Client: The target is bacterial citrate lyase acyl carrier protein: MEIVQKAVAGTLESSDIMIRVSPSDELDIVINSTVEAQFGDEILKTVKEILSKLNIDKIKILIDDKGALDCVLRARLITALIRSTKDQTLWEKIQ

My starting nanobody, numbered sequentially, is: DVQLVESGGGLVQPGGSLRLSCAASESIGSDDEMAWYRQGPGEQRELVAVIAEFGVTGYADSVKGRFTISRDNAKNMVYLLMSNLRPEDTAVYYCNRLNGRPWGQGTQVTVSS

Folding the sequences together gives this model.
């Protein structure tokens, strides 16, 4: 999966998460969480898991977490990633 | 702004299946995240499943592999297919936008032998 454009998913509302992705020559993940002390490492682990499954190693990701559940994080991240690619139709096959 | 009406609940035996429906009064944008929540007796409302653009889905750990969220934007419908139901799935089920308000009446699901 190739990241070719900037994209965003999510909101800054309570219990949600805002995810911004953009093309990069390296892997660059920045997480800002209101509950960071408890969940920052878990967010990073989930992000790396998804990127590894999608074979993405050149991306910049900015995350603003307002207490999102893991399933919300996964949905928002995958949505942002798909929006940033040219091949948005194959997502269902690689789940 | 959008009215959401849940239906399809009922009494079912453990191991059984039900399909819940959520009818929206207006068109739901393809990029709007829709969700199912549930509230069991004496419990707080919890997120069960979310569906986003491109058919991206997410599920609470307690229902993964048993529940499937889907939607039909042409019909303004969101669905929850529940399989292999357990007594702990007994709850009132609500449909809404992710983190949306207000709440509808919901639909009761009771799993009992």
């Amino acid at each position: 999966m190739e990241i070719v454009q900037k994209a965003v998913a999510g909101t800054l509302e309570s219990s949600d998460i805002m995810i911004r992705v953009s093309p990069s020559d390296e892997l660059d993940i920045v997480i800002n969480s209101t509950v960071e002390a408890q969940f920052g490492d878990e967010i990073l682990k989930t992000v790396k898991e998804i990127l590894s499954k999608l074979n993405i190693d050149k991306i910049k990701i900015l995350i603003d977490d307002k207490g999102a559940l893991d399933c919300v994080l996964r949905a928002r991240l995958i949505t942002a990633l798909i929006r940033s690619t040219k091949d948005q139709t194959l997502w269902e096959k690689i789940q | 702004d959008v009215q959401l009406v849940e239906s399809g609940g009922g009494l079912v035996q453990p191991g059984g299946s039900l399909r819940l429906s959520c009818a929206a009064s207006e068109s739901i944008g393809s990029d709007d995240e829709m969700a199912w929540y549930r509230q069991g007796p004496g419990e707080q409302r919890e997120l069960v499943a979310v569906i986003a653009e491109f058919g991206v889905t997410g599920y609470a750990d307690s229902v993964k592999g048993r529940f499937t969220i889907s939607r039909d934007n042409a019909k303004n419908m969101v669905y929850l297919l529940m399989s292999n139901l357990r007594p702990e799935d007994t709850a009132v089920y609500y449909c809404n936008r992710l983190n949306g308000r207000p709440w509808g009446q919901g639909t009761q699901v009771t799993v009992s032998s």

Consultant: All structures and outcomes here are computed rather than measured, with each effect reflecting how a predictive model rates the interface.

Client: What happens with V56E and Y59F in the binder's CDR2?

Consultant: The modelled interaction gets much weaker, so the starting design remains our template, the best so far. V56 rests against target A75, I78 and W91, while Y59 only grazes target C71. The mutant cannot be placed reliably. A charge probably suits that hydrophobic patch poorly, though the two changes are not separated.

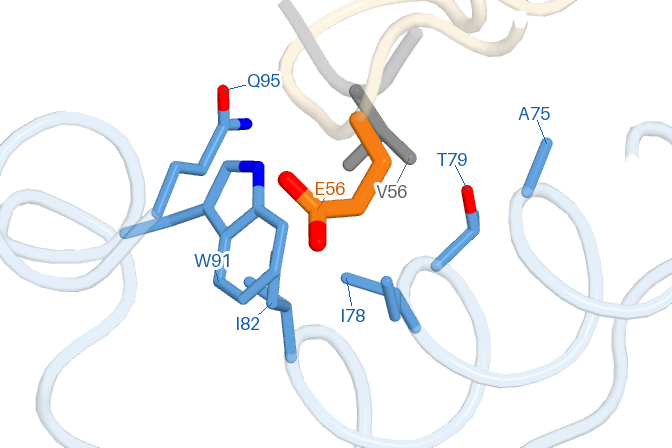
V56E overlaid on the template's pose near target A75, I78 and W91, with the old side chain gray, the new one orange and target residues blue. Each close-up shows one of several predicted models, with close polar atoms joined by dashes; some don't hold up in repeat predictions, and the text doesn't count them.

Client: And D31L in CDR1 with L98Y in CDR3?

Consultant: This mutant ranks worse. Position 31 skims target R83 either way. L98 touches target V72; tyrosine keeps that contact, reaches D16 and R76, and hydrogen bonds to the S15 backbone. Those additions do not explain the decline, which could come from either change.

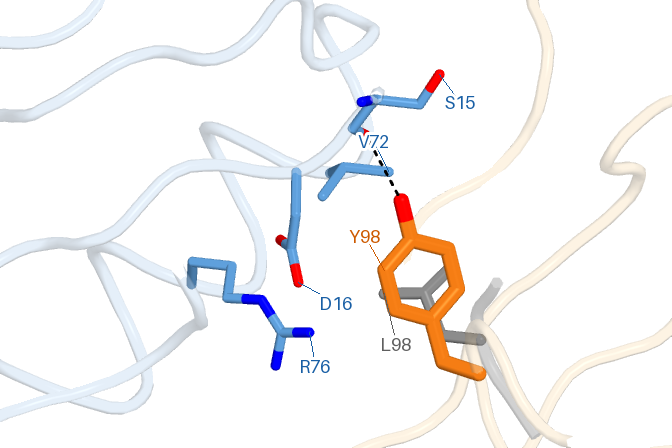
L98Y beside target S15, D16, V72 and R76.

Client: What about F54M in CDR2 and N99L in CDR3?

Consultant: Computed binding goes down sharply. The template's F54 ring lies against target T79, I82, R83 and Q88, and N99 brushes the target loop from E13 to D16. No dependable pose emerges, so I can only suggest that losing the ring, or putting leucine by a polar loop, is costly.

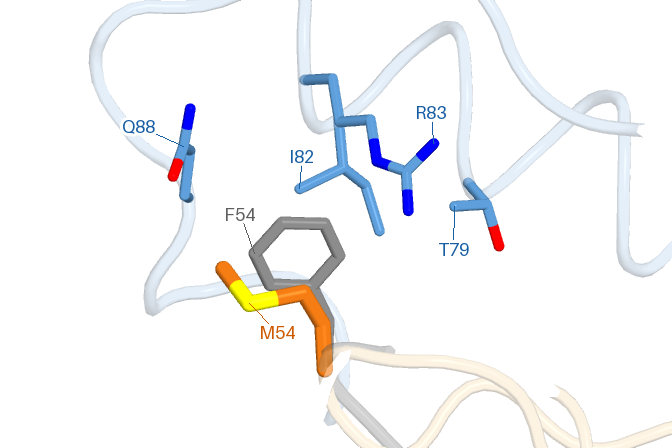
F54M overlaid on the template's pose, with target T79, I82, R83 and Q88.

Client: Suppose CDR2 takes V50W and F54G.

Consultant: The modelled interface deteriorates badly. V50 lightly touches target C71 and A75, where tryptophan may not fit, and glycine removes the ring that meets target I82 and its neighbours. Both explanations are tentative because the mutant's placement is uncertain.

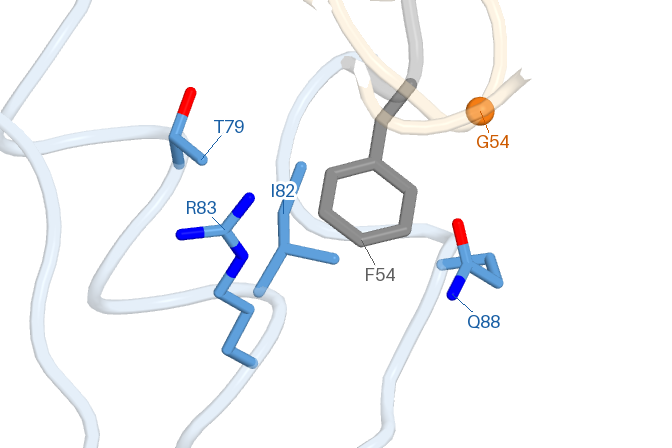
F54G with target T79, I82, R83 and Q88.

Client: How does D31T do alone?

Consultant: It is expected to be a weaker binder. Where aspartate skims target R83, threonine sits against it and forms hydrogen bonds, one involving backbone. Binder E33 and V50 also gain contacts. However, binder E53 loses its salt bridge to R83, and F54 leaves target T79 and R83. The local gain seems to cost more valuable interactions.

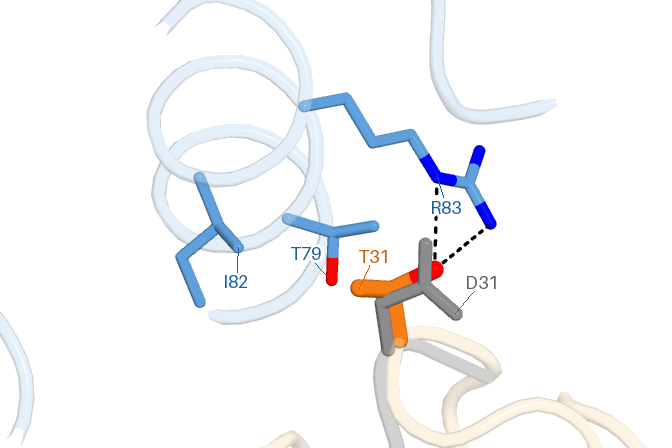
D31T near target T79, I82 and R83, with the old binder overlaid on the new pose.

Client: What if D31Y accompanies F54M?

Consultant: The mutant ranks far worse. Y31 gives up the light touch on target R83, and M54 trades the ring's contacts for target W91 and E92. Despite gains at binder E33 and V50, the E53 salt bridge disappears and V56 leaves target A75 and W91, suggesting that CDR2 is unseated.

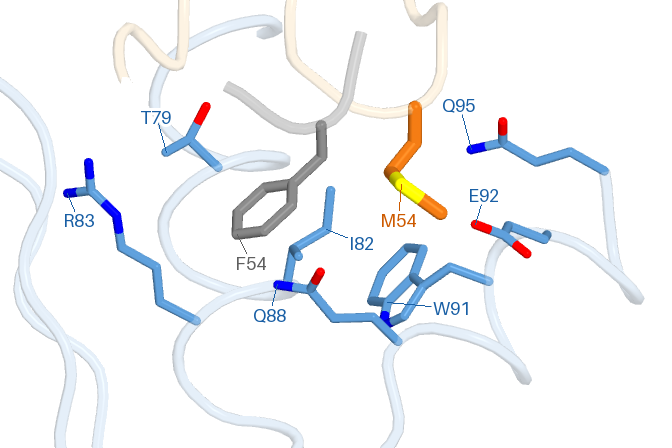
F54M with target T79, I82, R83, W91 and E92.

Client: What do G58K in CDR2 and L98W do?

Consultant: Computed binding falls steeply. G58 just reaches target C71, and L98 meets target V72. Both replacements are much larger and might crowd that end of the target helix, but without a trustworthy pose I cannot single out either.

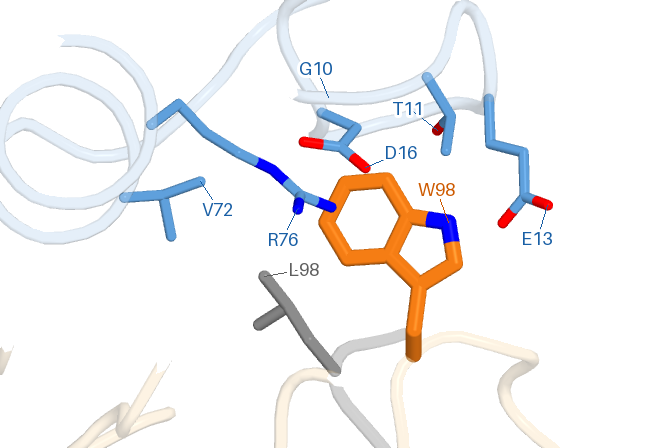
L98W overlaid on the template's pose near target D16, V72 and R76.

Client: How about the conservative CDR2 pair E53D and F54Y?

Consultant: The modelled interaction gets much weaker. Binder E53's salt bridge to target R83 and F54's broad contact give way to both residues touching only target I82. The binder shifts: its D31 pairs with R83, while V56 leaves target A75 and W91. A shorter acid or an added hydroxyl may be enough to disturb this fit.

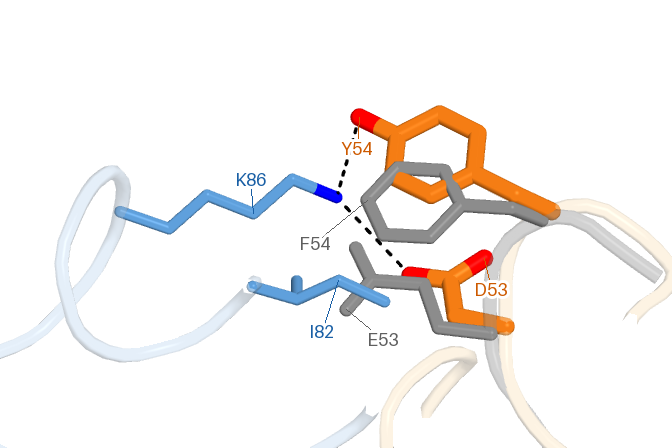
F54Y and E53D near target I82 and K86, with the old binder overlaid on the new pose.

Client: And F54L with Y59V?

Consultant: This is expected to be a far weaker binder. L54 keeps target I82 and reaches W91, but abandons T79, R83 and Q88. Position 59 still grazes target C71. The pose moves, and binder V56 again loses target A75 and W91. Being hydrophobic may not suffice at 54, although Y59V could contribute.

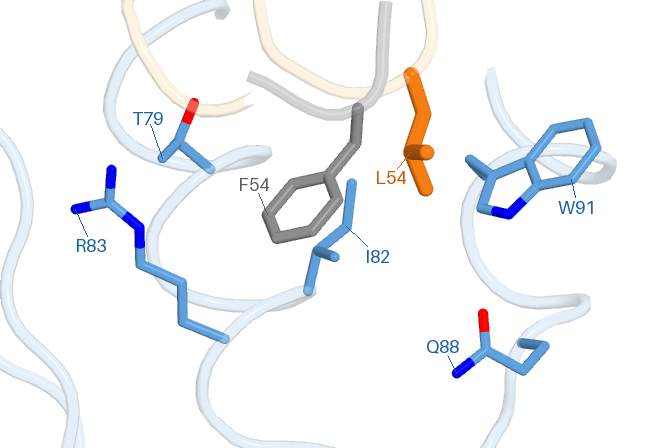
F54L with target T79, I82, R83, Q88 and W91.

Client: What comes of D31N with A52G in CDR2?

Consultant: The modelled interface deteriorates greatly. N31 turns a faint contact with target R83 into a backbone hydrogen bond, while G52 loses alanine's slight touch on target T79. Such small differences hardly explain the drop; lost charge or a more flexible CDR2 might.

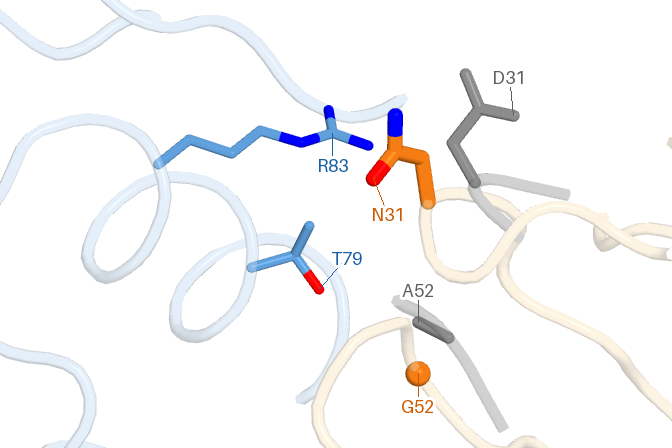
D31N and A52G near target T79 and R83.

Client: What about V56T and G58M?

Consultant: Computed binding goes down a long way. Threonine brings a hydroxyl to valine's hydrophobic site at target A75, I78 and W91, and methionine adds bulk beside target C71. Either could be unfavorable, but the prediction is too uncertain to show new contacts.

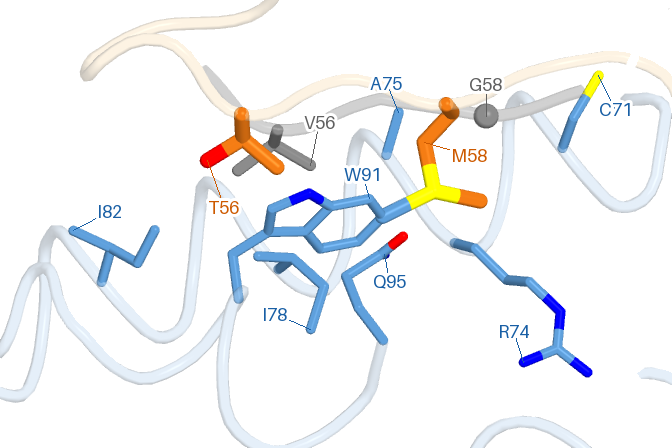
V56T and G58M near target C71, A75, I78 and W91.

Client: What does F54M do by itself?

Consultant: It ranks far worse. Methionine leaves the ring's site at target T79, I82, R83 and Q88 for W91, E92 and a backbone hydrogen bond with Q95. Binder D31 replaces E53 as target R83's salt bridge partner, and V56 loses target A75 and W91. This isolates position 54 and suggests that its rigid ring holds CDR2 in place.

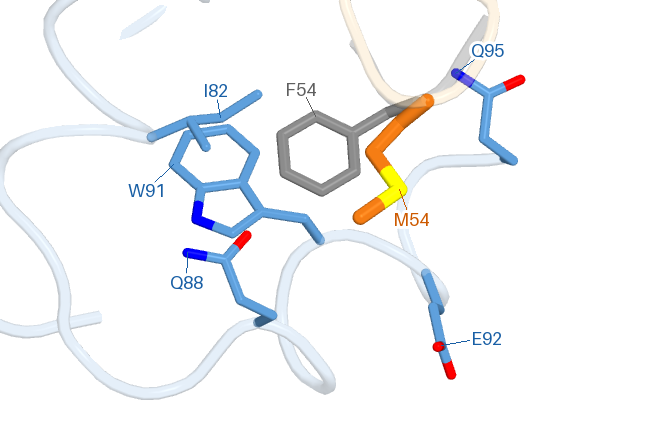
F54M near target I82, W91, E92 and Q95, with the old binder overlaid on the new pose.

Client: How do Y59L and N99H fare?

Consultant: The modelled interface improves, and this mutant becomes the template. L59 grazes target C71 as tyrosine did. H99 rests against target S15 and D16, which asparagine only brushed. Histidine's polar ring plausibly suits this acidic loop, though the credit belongs to the pair. The gain comes despite binder D61 approaching the like-charged target D70.

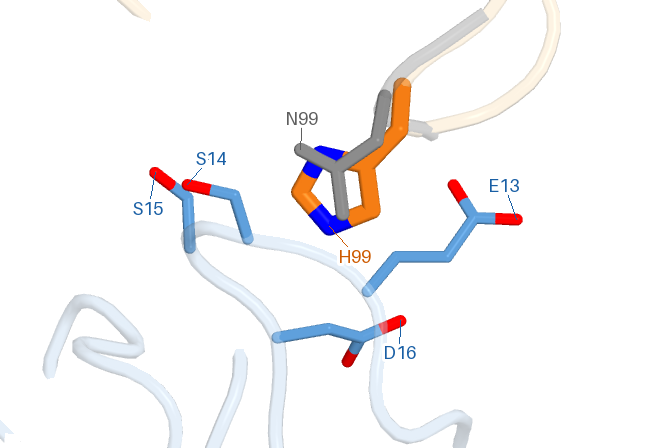
N99H beside target E13, S14, S15 and D16.

Client: What happens on adding T57E in CDR2?

Consultant: The modelled interaction gets much weaker. Threonine lightly touches target A75, whereas glutamate finds no lasting partner. Binder D31 takes over target R83 from E53, F54 loses R83 too, and V56 loses target A75. The new charge appears to unsettle its neighbours.

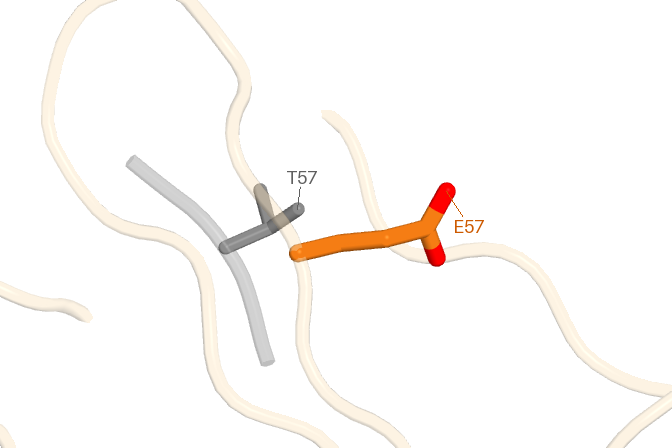
Close-up of T57E, with no target residue near enough to be drawn.

Client: And L98F with R101E, both in CDR3?

Consultant: Computed binding goes up, so both join the template. F98 keeps leucine's contact with target V72 and adds R76, whose flat charged group can suit an aromatic ring. Position 101 has no persistent contact either way, yet its charge reversal may matter. Binder H99 trades target S15 for E13 and hydrogen bonds to D16, while binder G55 gains a backbone hydrogen bond to target W91. Binder E33 and L47 lose some packing.

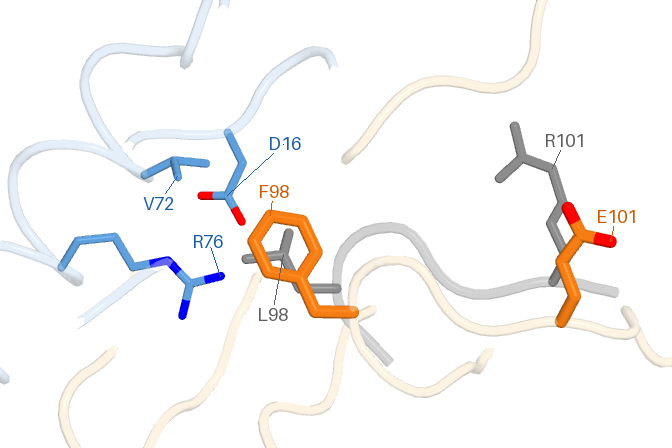
L98F and R101E, with target D16, V72 and R76.

Client: What does A52L do?

Consultant: The mutant is expected to be a stronger binder, and it becomes the template. Alanine only skims target T79, while leucine settles against target A75. As the sole change, it earns the credit, probably by filling spare hydrophobic space along the helix.

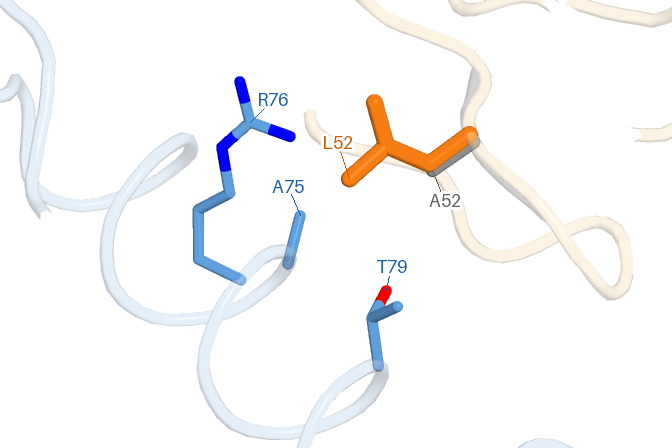
A52L beside target A75, R76 and T79.

Client: What about E53M with F98A?

Consultant: It ranks far worse. Methionine cannot keep E53's salt bridge to target R83, and alanine gives up F98's contacts with target V72 and R76. Neither holds onto the target, and the binder adopts a different pose, consistent with one or both positions being anchors.

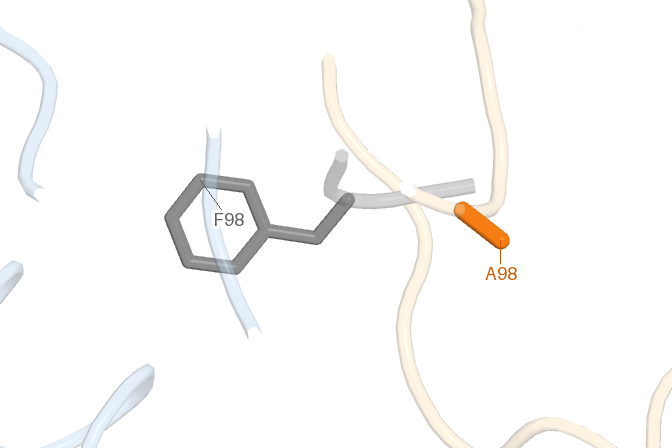
F98A with the old binder overlaid on the new pose, and no target residue near enough to be drawn.

Client: And F54W with F98R?

Consultant: The modelled interface deteriorates severely. W54 retains target I82, R83 and Q88 but loses T79. R98 leaves target V72, forming a salt bridge with D16 and a hydrogen bond to the S15 backbone, but it sits near the positive target R76. Repulsion and lost packing may outweigh those bonds.

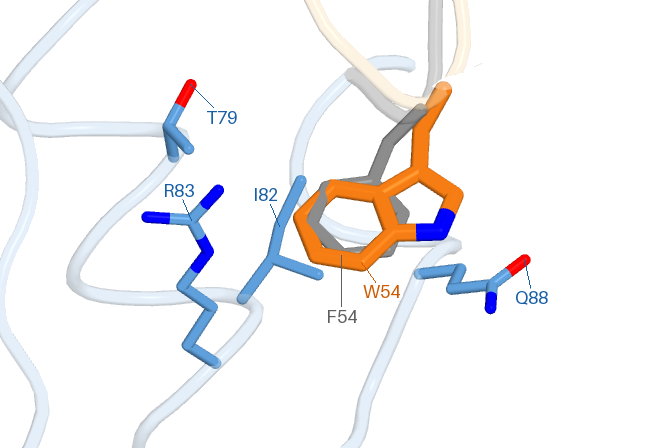
F54W with target T79, I82, R83 and Q88.

Client: How do V56W and G58A turn out?

Consultant: Computed binding drops substantially. W56 keeps valine's target contacts and adds I94 and Q95, while A58 presses on target C71, which glycine only grazed. Meanwhile, binder F54 gains target W91 but loses T79 and R83, and binder L47 loses target L69. The extra bulk seems to displace existing contacts.

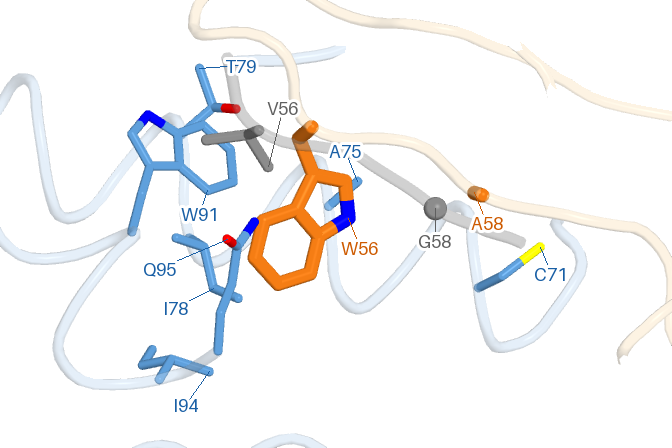
V56W and G58A near target C71, A75, I78, W91, I94 and Q95.

Client: Which design is best overall?

Consultant: The template carrying A52L, Y59L, L98F, N99H and R101E. It ranks far better than the start, and its interface is predicted with confidence. Its sequence is: DVQLVESGGGLVQPGGSLRLSCAASESIGSDDEMAWYRQGPGEQRELVAVILEFGVTGLADSVKGRFTISRDNAKNMVYLLMSNLRPEDTAVYYCNRFHGEPWGQGTQVTVSS

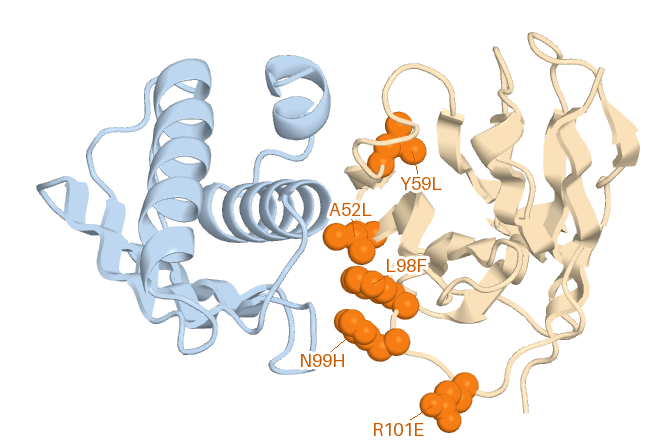
The final complex, with the target pale blue, the binder pale orange and side chains that differ from the start as orange spheres.

Client: So what does this target want from a binder?

Consultant: The predictions favor a close hydrophobic fit along the target's helix from D70 to R83. Binder F54 covers target T79, I82, R83 and Q88, and every mutant replacing it ranks far worse. Compact V56 meets target A75, I78 and W91, L52 adds to the contact with A75, and framework L47 reaches target L69. In CDR3, the favored combination puts phenylalanine at 98 against target V72 and R76, and histidine at 99 against target E13 and D16. Binder glutamates 33 and 53 pair with target R76 and R83.

The predictions argue against glutamate at binder position 57 and threonine at 31. From paired changes, they more tentatively discourage polar or bulky residues at 56, anything larger than glycine at 58, and alanine or arginine at 98. Above all, avoid adding contacts at the expense of those made by binder E53, F54 and V56.